Biochemist: The target is a MazF family toxin-antitoxin protein from Lactobacillus.

Target sequence: MKINDVYTAYVAWNNGGKNRPILILKEDADNVYFYRITTKYKNKSRAMKAIRYPIVDWQKVGLNRKSYVVIDRPYQVKISLAEFNYVGRLTVNDIEGLKNFITNYQNRQKSKSKQ

Starting minibinder sequence: DNYKALSPDLERRLLALKDEALRSSDPDKAIMAIAKLYVREMGGDNHHEAKLKAIGFPEDIIEQFAKLRPAAILALDDD

Backbone model:
């Protein structure tokens, strides 16, 4: 898995399972590092919307619905604890758009801590 | 940003859920609740096992927590 790849991550347990698209940040020998991808936006608070980057080319990536990268923080999961299936790769437009979105969010957080 | 300490309130809530899990006939469901609470409050914290051990979680609960934590992460924002 490489940076800017989109995978689905599937976790099953006794009586359930969860499958969700994720944006790959890094893979090492034991872990995958990622942002979560969600379709939830419309009914979220201003603060929750502020961490949701709207993927422009979500169809070209291979996603089924308008989707958002949640940038609140990176998460990590042991590779052995989930099944990962390739979906696609962010377009150059979305790689740049996400970078700018993260930078703007970080700048807003720094301004808040100085006030 | 490295490590967020458990607040006293969060510690109290986690310990209450631990005690519930120890007496539950469905411990996976109870431990999933612990995992969801932890992930919601602590996010991507990588020291969850050490923090839970430090406040008195038994090793078998910590092991099951670690197995369920990926699912709790993937379940964030489902509501």
């Amino acid at each position: 898995m490489k940076i800017n790849d989109v995978y689905t991550a599937y976790v099953a347990w006794n009586n359930g399972g969860k499958n969700r698209p994720i944006l790959i940040l890094k893979e090492d020998a034991d872990n995958v590092y990622f942002y979560r991808i969600t379709t939830k936006y419309k009914n979220k608070s201003r603060a929750m919307k502020a961490i949701r980057y709207p993927i422009v080319d979500w169809q070209k990536v291979g996603l089924n619905r308008k989707s958002y990268v949640v940038i609140d923080r990176p998460y990590q999961v042991k590779i052995s604890l989930a099944e990962f299936n390739y979906v696609g790769r962010l377009t150059v437009n979305d790689i740049e758009g996400l970078k700018n979105f993260i930078t703007n969010y970080q700048n807003r957080q720094k301004s808040k801590s100085k006030q | 940003d490295n490590y967020k300490a458990l607040s006293p309130d969060l510690e109290r809530r986690l310990l209450a859920l631990k005690d519930e899990a120890l007496r539950s006939s469905d411990p996976d469901k109870a431990i999933m609740a612990i995992a969801k609470l932890y992930v919601r409050e602590m996010g991507g914290d990588n020291h969850h096992e050490a923090k839970l051990k430090a406040i008195g979680f038994p090793e078998d609960i910590i092991e099951q927590f670690a197995k369920l934590r990926p699912a709790a992460i993937l379940a964030l924002d489902d509501d």

All structures and binding effects here are computed predictions, not laboratory measurements.

For the first step, does the binder substitution L68R tend to improve or spoil binding?

Structural biologist: It seems to do neither in the predictions, so the starting design remains our template, the design we build on. Binder Leu68, in helix 4, rests against target Trp13, whereas arginine finds no lasting partner. That leucine contact appears dispensable here.

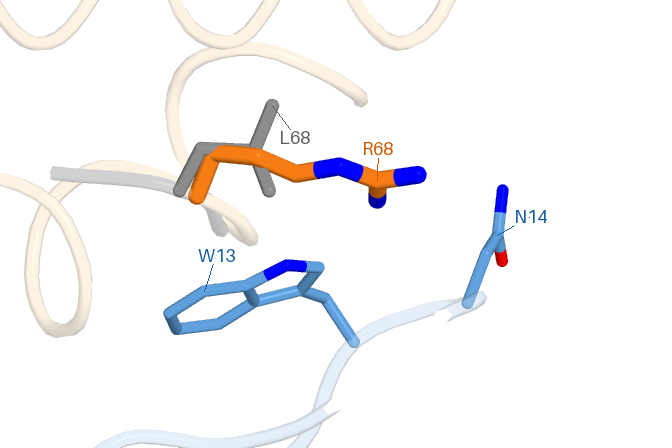
L68R beside target Trp13 and Asn14, with the old side chain gray, the new one orange and target residues blue. In every panel, a dashed line is a polar contact in that particular model; the description keeps to bonds found in a majority of the models.

Biochemist: In which direction do L74W and L76R together shift affinity?

Structural biologist: Downward; predicted affinity drops, and the template stays. In helix 4, binder Leu74 lies against target Ala9, Val11, Lys18 and Arg20, while binder Leu76 meets target Arg36 and Tyr75. The variant cannot be placed reliably, so its contacts are unknown. Extra bulk, or positive charge near the target's arginines, could be responsible.

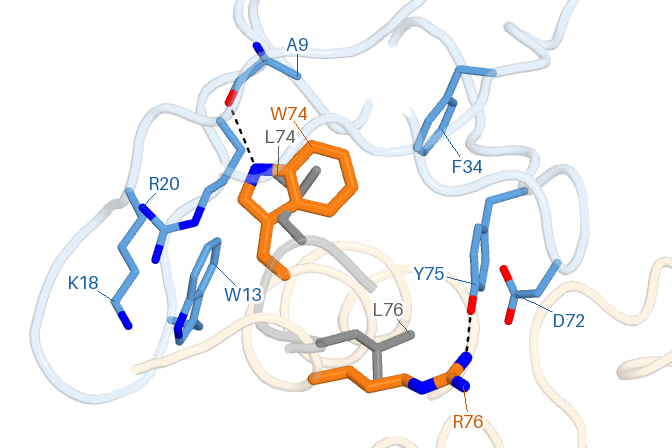
L74W and L76R with target Ala9, Lys18, Arg20, Phe34 and Tyr75.

Biochemist: What's the binding verdict on A71F?

Structural biologist: Favorable: stronger predicted binding, so Phe71 joins the template. Alanine at this helix 4 position touches target Val11 and Trp13. Phenylalanine keeps both and reaches target Gly17 and Lys18, probably burying more nonpolar surface. Elsewhere, binder Asp28 gains packing and a hydrogen bond with target Trp13, and binder Leu74 meets target Tyr10.

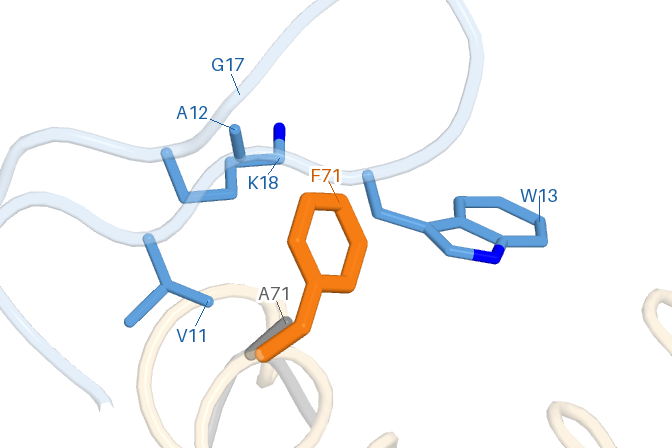
A71F with target Val11, Trp13, Gly17 and Lys18.

Biochemist: Does combining P70R and F71R improve or spoil binding?

Structural biologist: It is predicted to spoil it badly, and neither is kept. Binder Pro70 sits against target Val77 and Leu81, next to the patch that binder Phe71 covers. With the arginines, no dependable binding arrangement emerges, plausibly because burying charges against these greasy surfaces is costly.

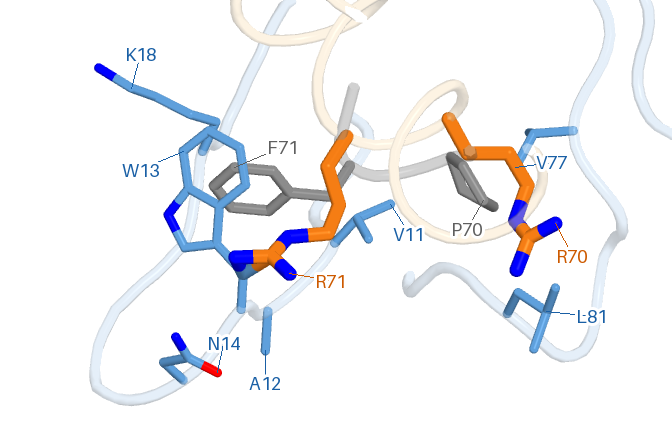
P70R and F71R with target Val11, Trp13, Val77 and Leu81.

Biochemist: Which way does L68N move affinity?

Structural biologist: Downward, by prediction, so leucine stays. Binder Asn68 hydrogen-bonds to target Trp13 instead of packing against it, and binder Asp28 loses its hold on that ring. Since arginine also gave up the packing without penalty, though on the earlier template, lost packing alone doesn't explain the drop.

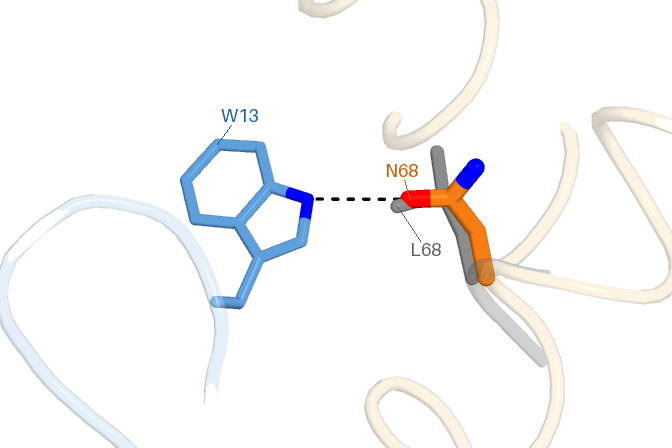
L68N beside target Trp13.

Biochemist: What's the verdict on F71E with L76I?

Structural biologist: Unfavorable: much weaker predicted binding, and the template is unchanged. Binder Glu71 retains target Trp13 but loses Val11, Gly17 and Lys18. Binder Ile76 stays against target Arg36, adding a backbone hydrogen bond, but leaves Tyr75. I suspect the exchange of an aromatic ring for a charge, although this step cannot separate the substitutions.

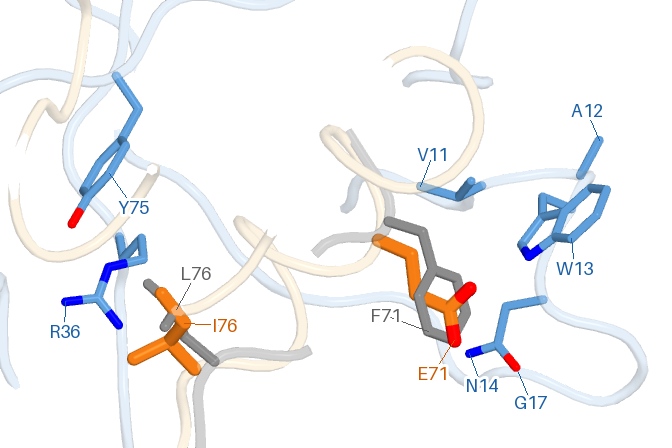
F71E and L76I with target Val11, Trp13, Gly17, Arg36 and Tyr75.

Biochemist: Could you tell me whether Q64R helps or harms binding?

Structural biologist: Apparently neither, as modelled, so it isn't adopted. Neither glutamine nor arginine at this helix 4 position engages the target consistently. Binder Asp28 lets go of target Trp13 without evident cost, which suggests that interaction matters little.

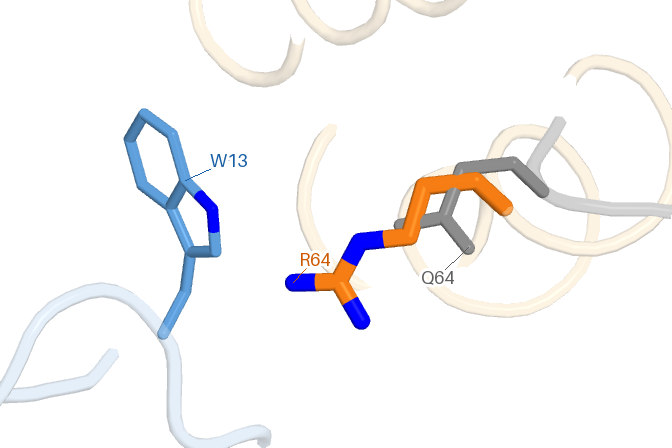
Q64R with target Trp13.

Biochemist: Predict the direction in which P70N shifts affinity.

Structural biologist: Sharply downward in the computation, so proline is retained. Where binder Pro70 nestled against target Val77 and Leu81, the asparagine variant yields no trustworthy placement. A polar amide probably suits this hydrophobic patch poorly, which also fits the result with the arginine pair.

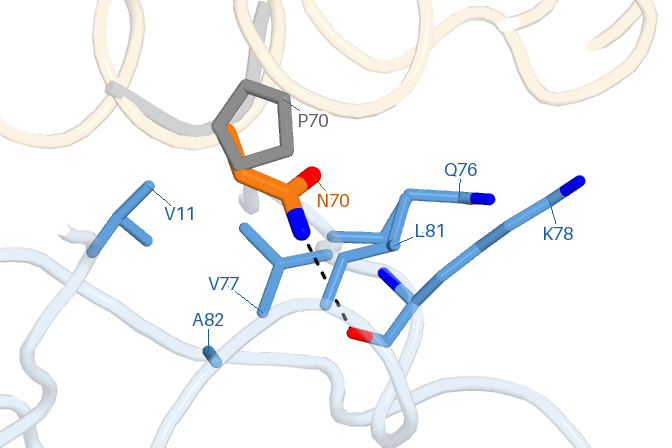
P70N with target Val11, Val77, Leu81 and Ala82.

Biochemist: How do you judge G44E?

Structural biologist: Unfavorable: weaker binding is expected, and we keep glycine. Binder Gly44 lies in a loop that only grazes the target from Arg73 to Gln76. Glutamate presses against target Pro74, while binder Asn46 stops packing against target Gln76. A side chain here may disturb the loop's fit.

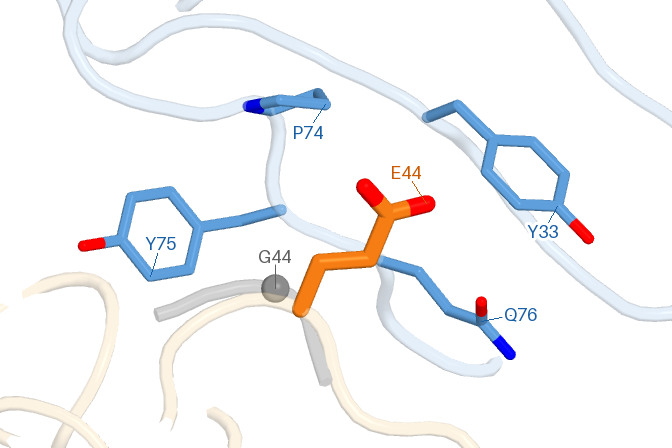
G44E with target Pro74, Tyr75 and Gln76.

Biochemist: Do G44Q and L76R together tend to improve or spoil binding?

Structural biologist: They tend to spoil it in the model, so both are dropped. Binder Gln44 contacts target Tyr75 and Gln76, hydrogen-bonding to the latter's backbone, but binder Asn46 again loses its packing. Binder Arg76 gains a salt bridge to target Asp72 and hydrogen bonds, including one to Tyr75, yet sits near target Arg36 and Arg73. Repulsion, loop disturbance or both may outweigh the new bonds.

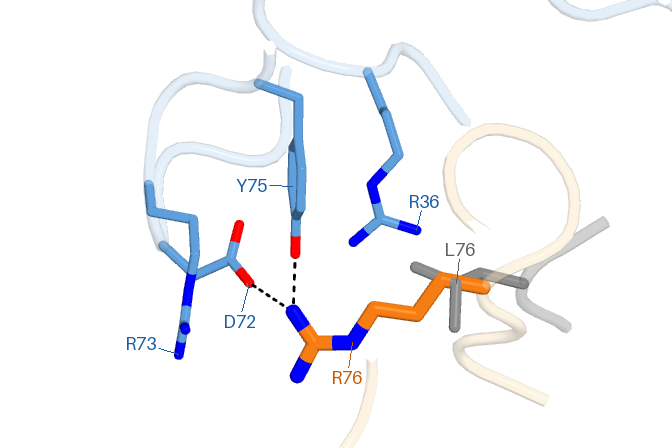
L76R with target Arg36, Asp72, Arg73 and Tyr75.

Biochemist: Where does A66I send affinity?

Structural biologist: In neither direction; predicted affinity is about the same, and the template stands. Alanine and isoleucine at this helix 4 position both merely brush target Leu81, so the larger side chain probably buries little more. Salt bridges appear from binder Asp77 and Asp78 while other contacts fade, with no net benefit.

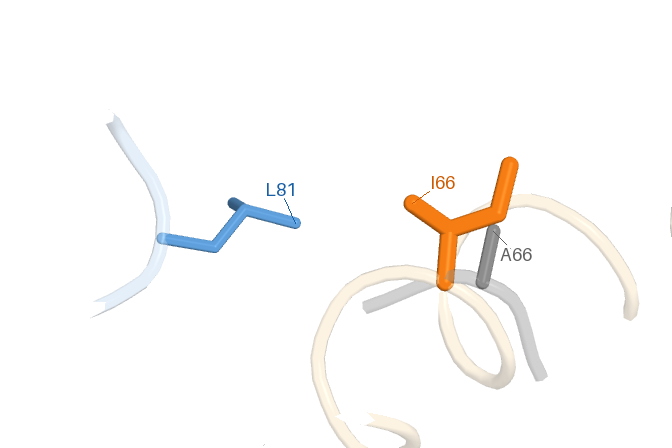
A66I near target Leu81.

Biochemist: What's the binding verdict on G44L plus D79N?

Structural biologist: Unfavorable: computed binding weakens, so neither carries forward. Binder Leu44 lies across target Pro74, Tyr75 and Gln76. At the binder's tail, residue 79 keeps its backbone hydrogen bond to target Lys44 as either aspartate or asparagine. That points toward position 44, though the tail also loses a charge.

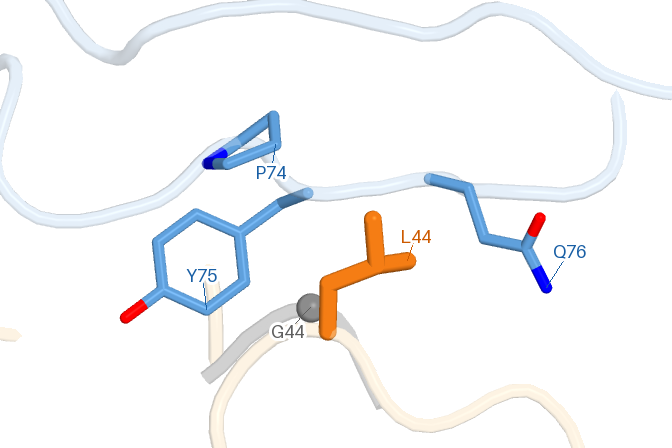
G44L with target Pro74, Tyr75 and Gln76.

Biochemist: Does G44L alone improve or spoil binding?

Structural biologist: It spoils predicted binding, so D79N isn't needed for a loss, and glycine stays. Binder Leu44 covers the same target stretch and adds a backbone hydrogen bond to target Gln76. Designs with charged, polar and nonpolar replacements all fare worse despite added contacts, so I infer that the loop needs glycine's small size or backbone freedom.

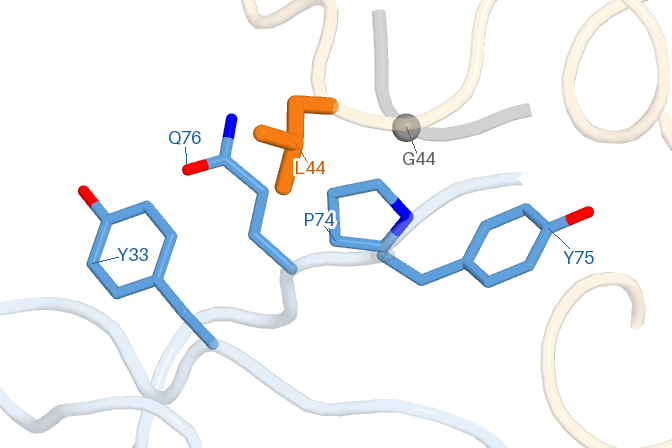
G44L with target Tyr33, Pro74, Tyr75 and Gln76.

Biochemist: Which way does affinity go with L74W by itself?

Structural biologist: Downward, according to the model, and leucine is kept. Binder Trp74 reaches target Ile22 and Phe34 and hydrogen-bonds to the backbone of target Ala9. However, the backbone hydrogen bond to target Arg20 disappears, and binder Ile73 comes off target Phe34. The large ring may win its contacts by displacing its neighbors.

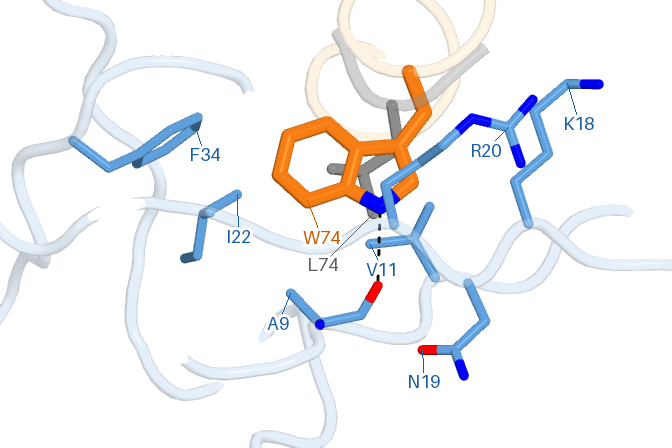
L74W with target Ala9, Arg20, Ile22 and Phe34.

Biochemist: And the verdict on R40K with F71A?

Structural biologist: Unfavorable: weaker predicted binding, leaving the template as it is. Binder position 40, in helix 2, has no persistent target contact with either side chain. Returning to Ala71 gives up target Gly17 and Lys18, the likelier cause, since it reverses the earlier isolated gain.

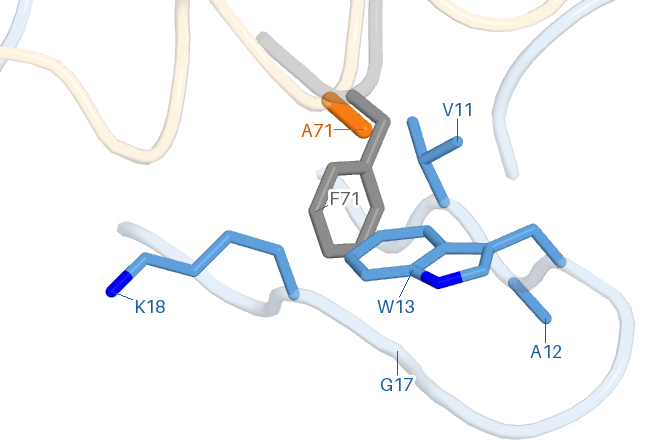
F71A with target Val11, Trp13, Gly17 and Lys18.

Biochemist: Do A5P and P70I together improve or spoil binding?

Structural biologist: They are predicted to improve it greatly, and both enter the template. Binder Ile70 keeps proline's partners, target Val77 and Leu81, and adds Val11 and Ala82. Binder Lys67 now touches target Val11, while binder Ile73 and Asp77 engage target Arg36. Position 5, in a binder loop, makes no sustained contact before or after. Fuller coverage of the hydrophobic patch is a plausible explanation, but neither substitution is assessed alone, so the credit belongs to the pair.

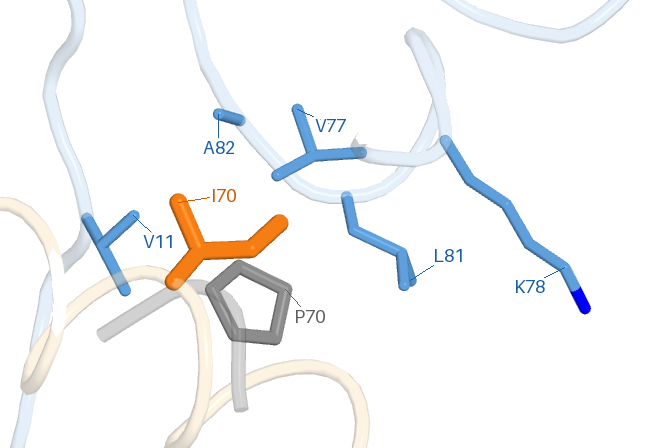
P70I with target Val11, Val77, Leu81 and Ala82.

Biochemist: Which design comes out best overall?

Structural biologist: The one carrying A5P, P70I and A71F. Its predicted binding is far better than the starting design's, and its interface is modelled with confidence.

Final sequence: DNYKPLSPDLERRLLALKDEALRSSDPDKAIMAIAKLYVREMGGDNHHEAKLKAIGFPEDIIEQFAKLRIFAILALDDD

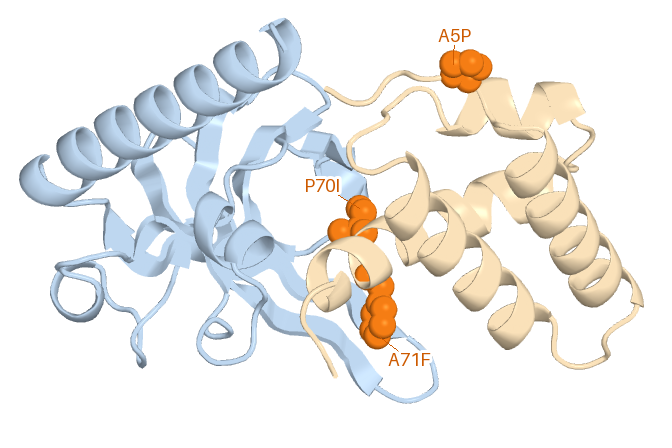
The whole final complex, with the target pale blue, the binder pale orange and the side chains changed by A5P, P70I and A71F as orange spheres.

Biochemist: So what does this target want from a binder?

Structural biologist: The predictions favor a hydrophobic face on binder helix 4. That means a nonpolar side chain such as isoleucine at 70, against target Val11, Val77, Leu81 and Ala82, and phenylalanine at 71, spanning target Val11, Trp13, Gly17 and Lys18. Binder Ile73, Leu74 and Leu76 continue that face, while binder Met32 and Leu68 cover target Trp13. In the final model, binder Asp77 pairs with target Arg36, Lys44 and Arg52, and binder Asp78 with target Lys18 and Arg20. An acidic tail therefore looks suitable, although no step varies those two residues.

The predictions also favor keeping glycine at binder position 44, and avoiding polar or charged residues at 70, asparagine at 68 and tryptophan at 74. Charges at 71 and arginine at 76 look unpromising too, though that evidence comes only from paired substitutions.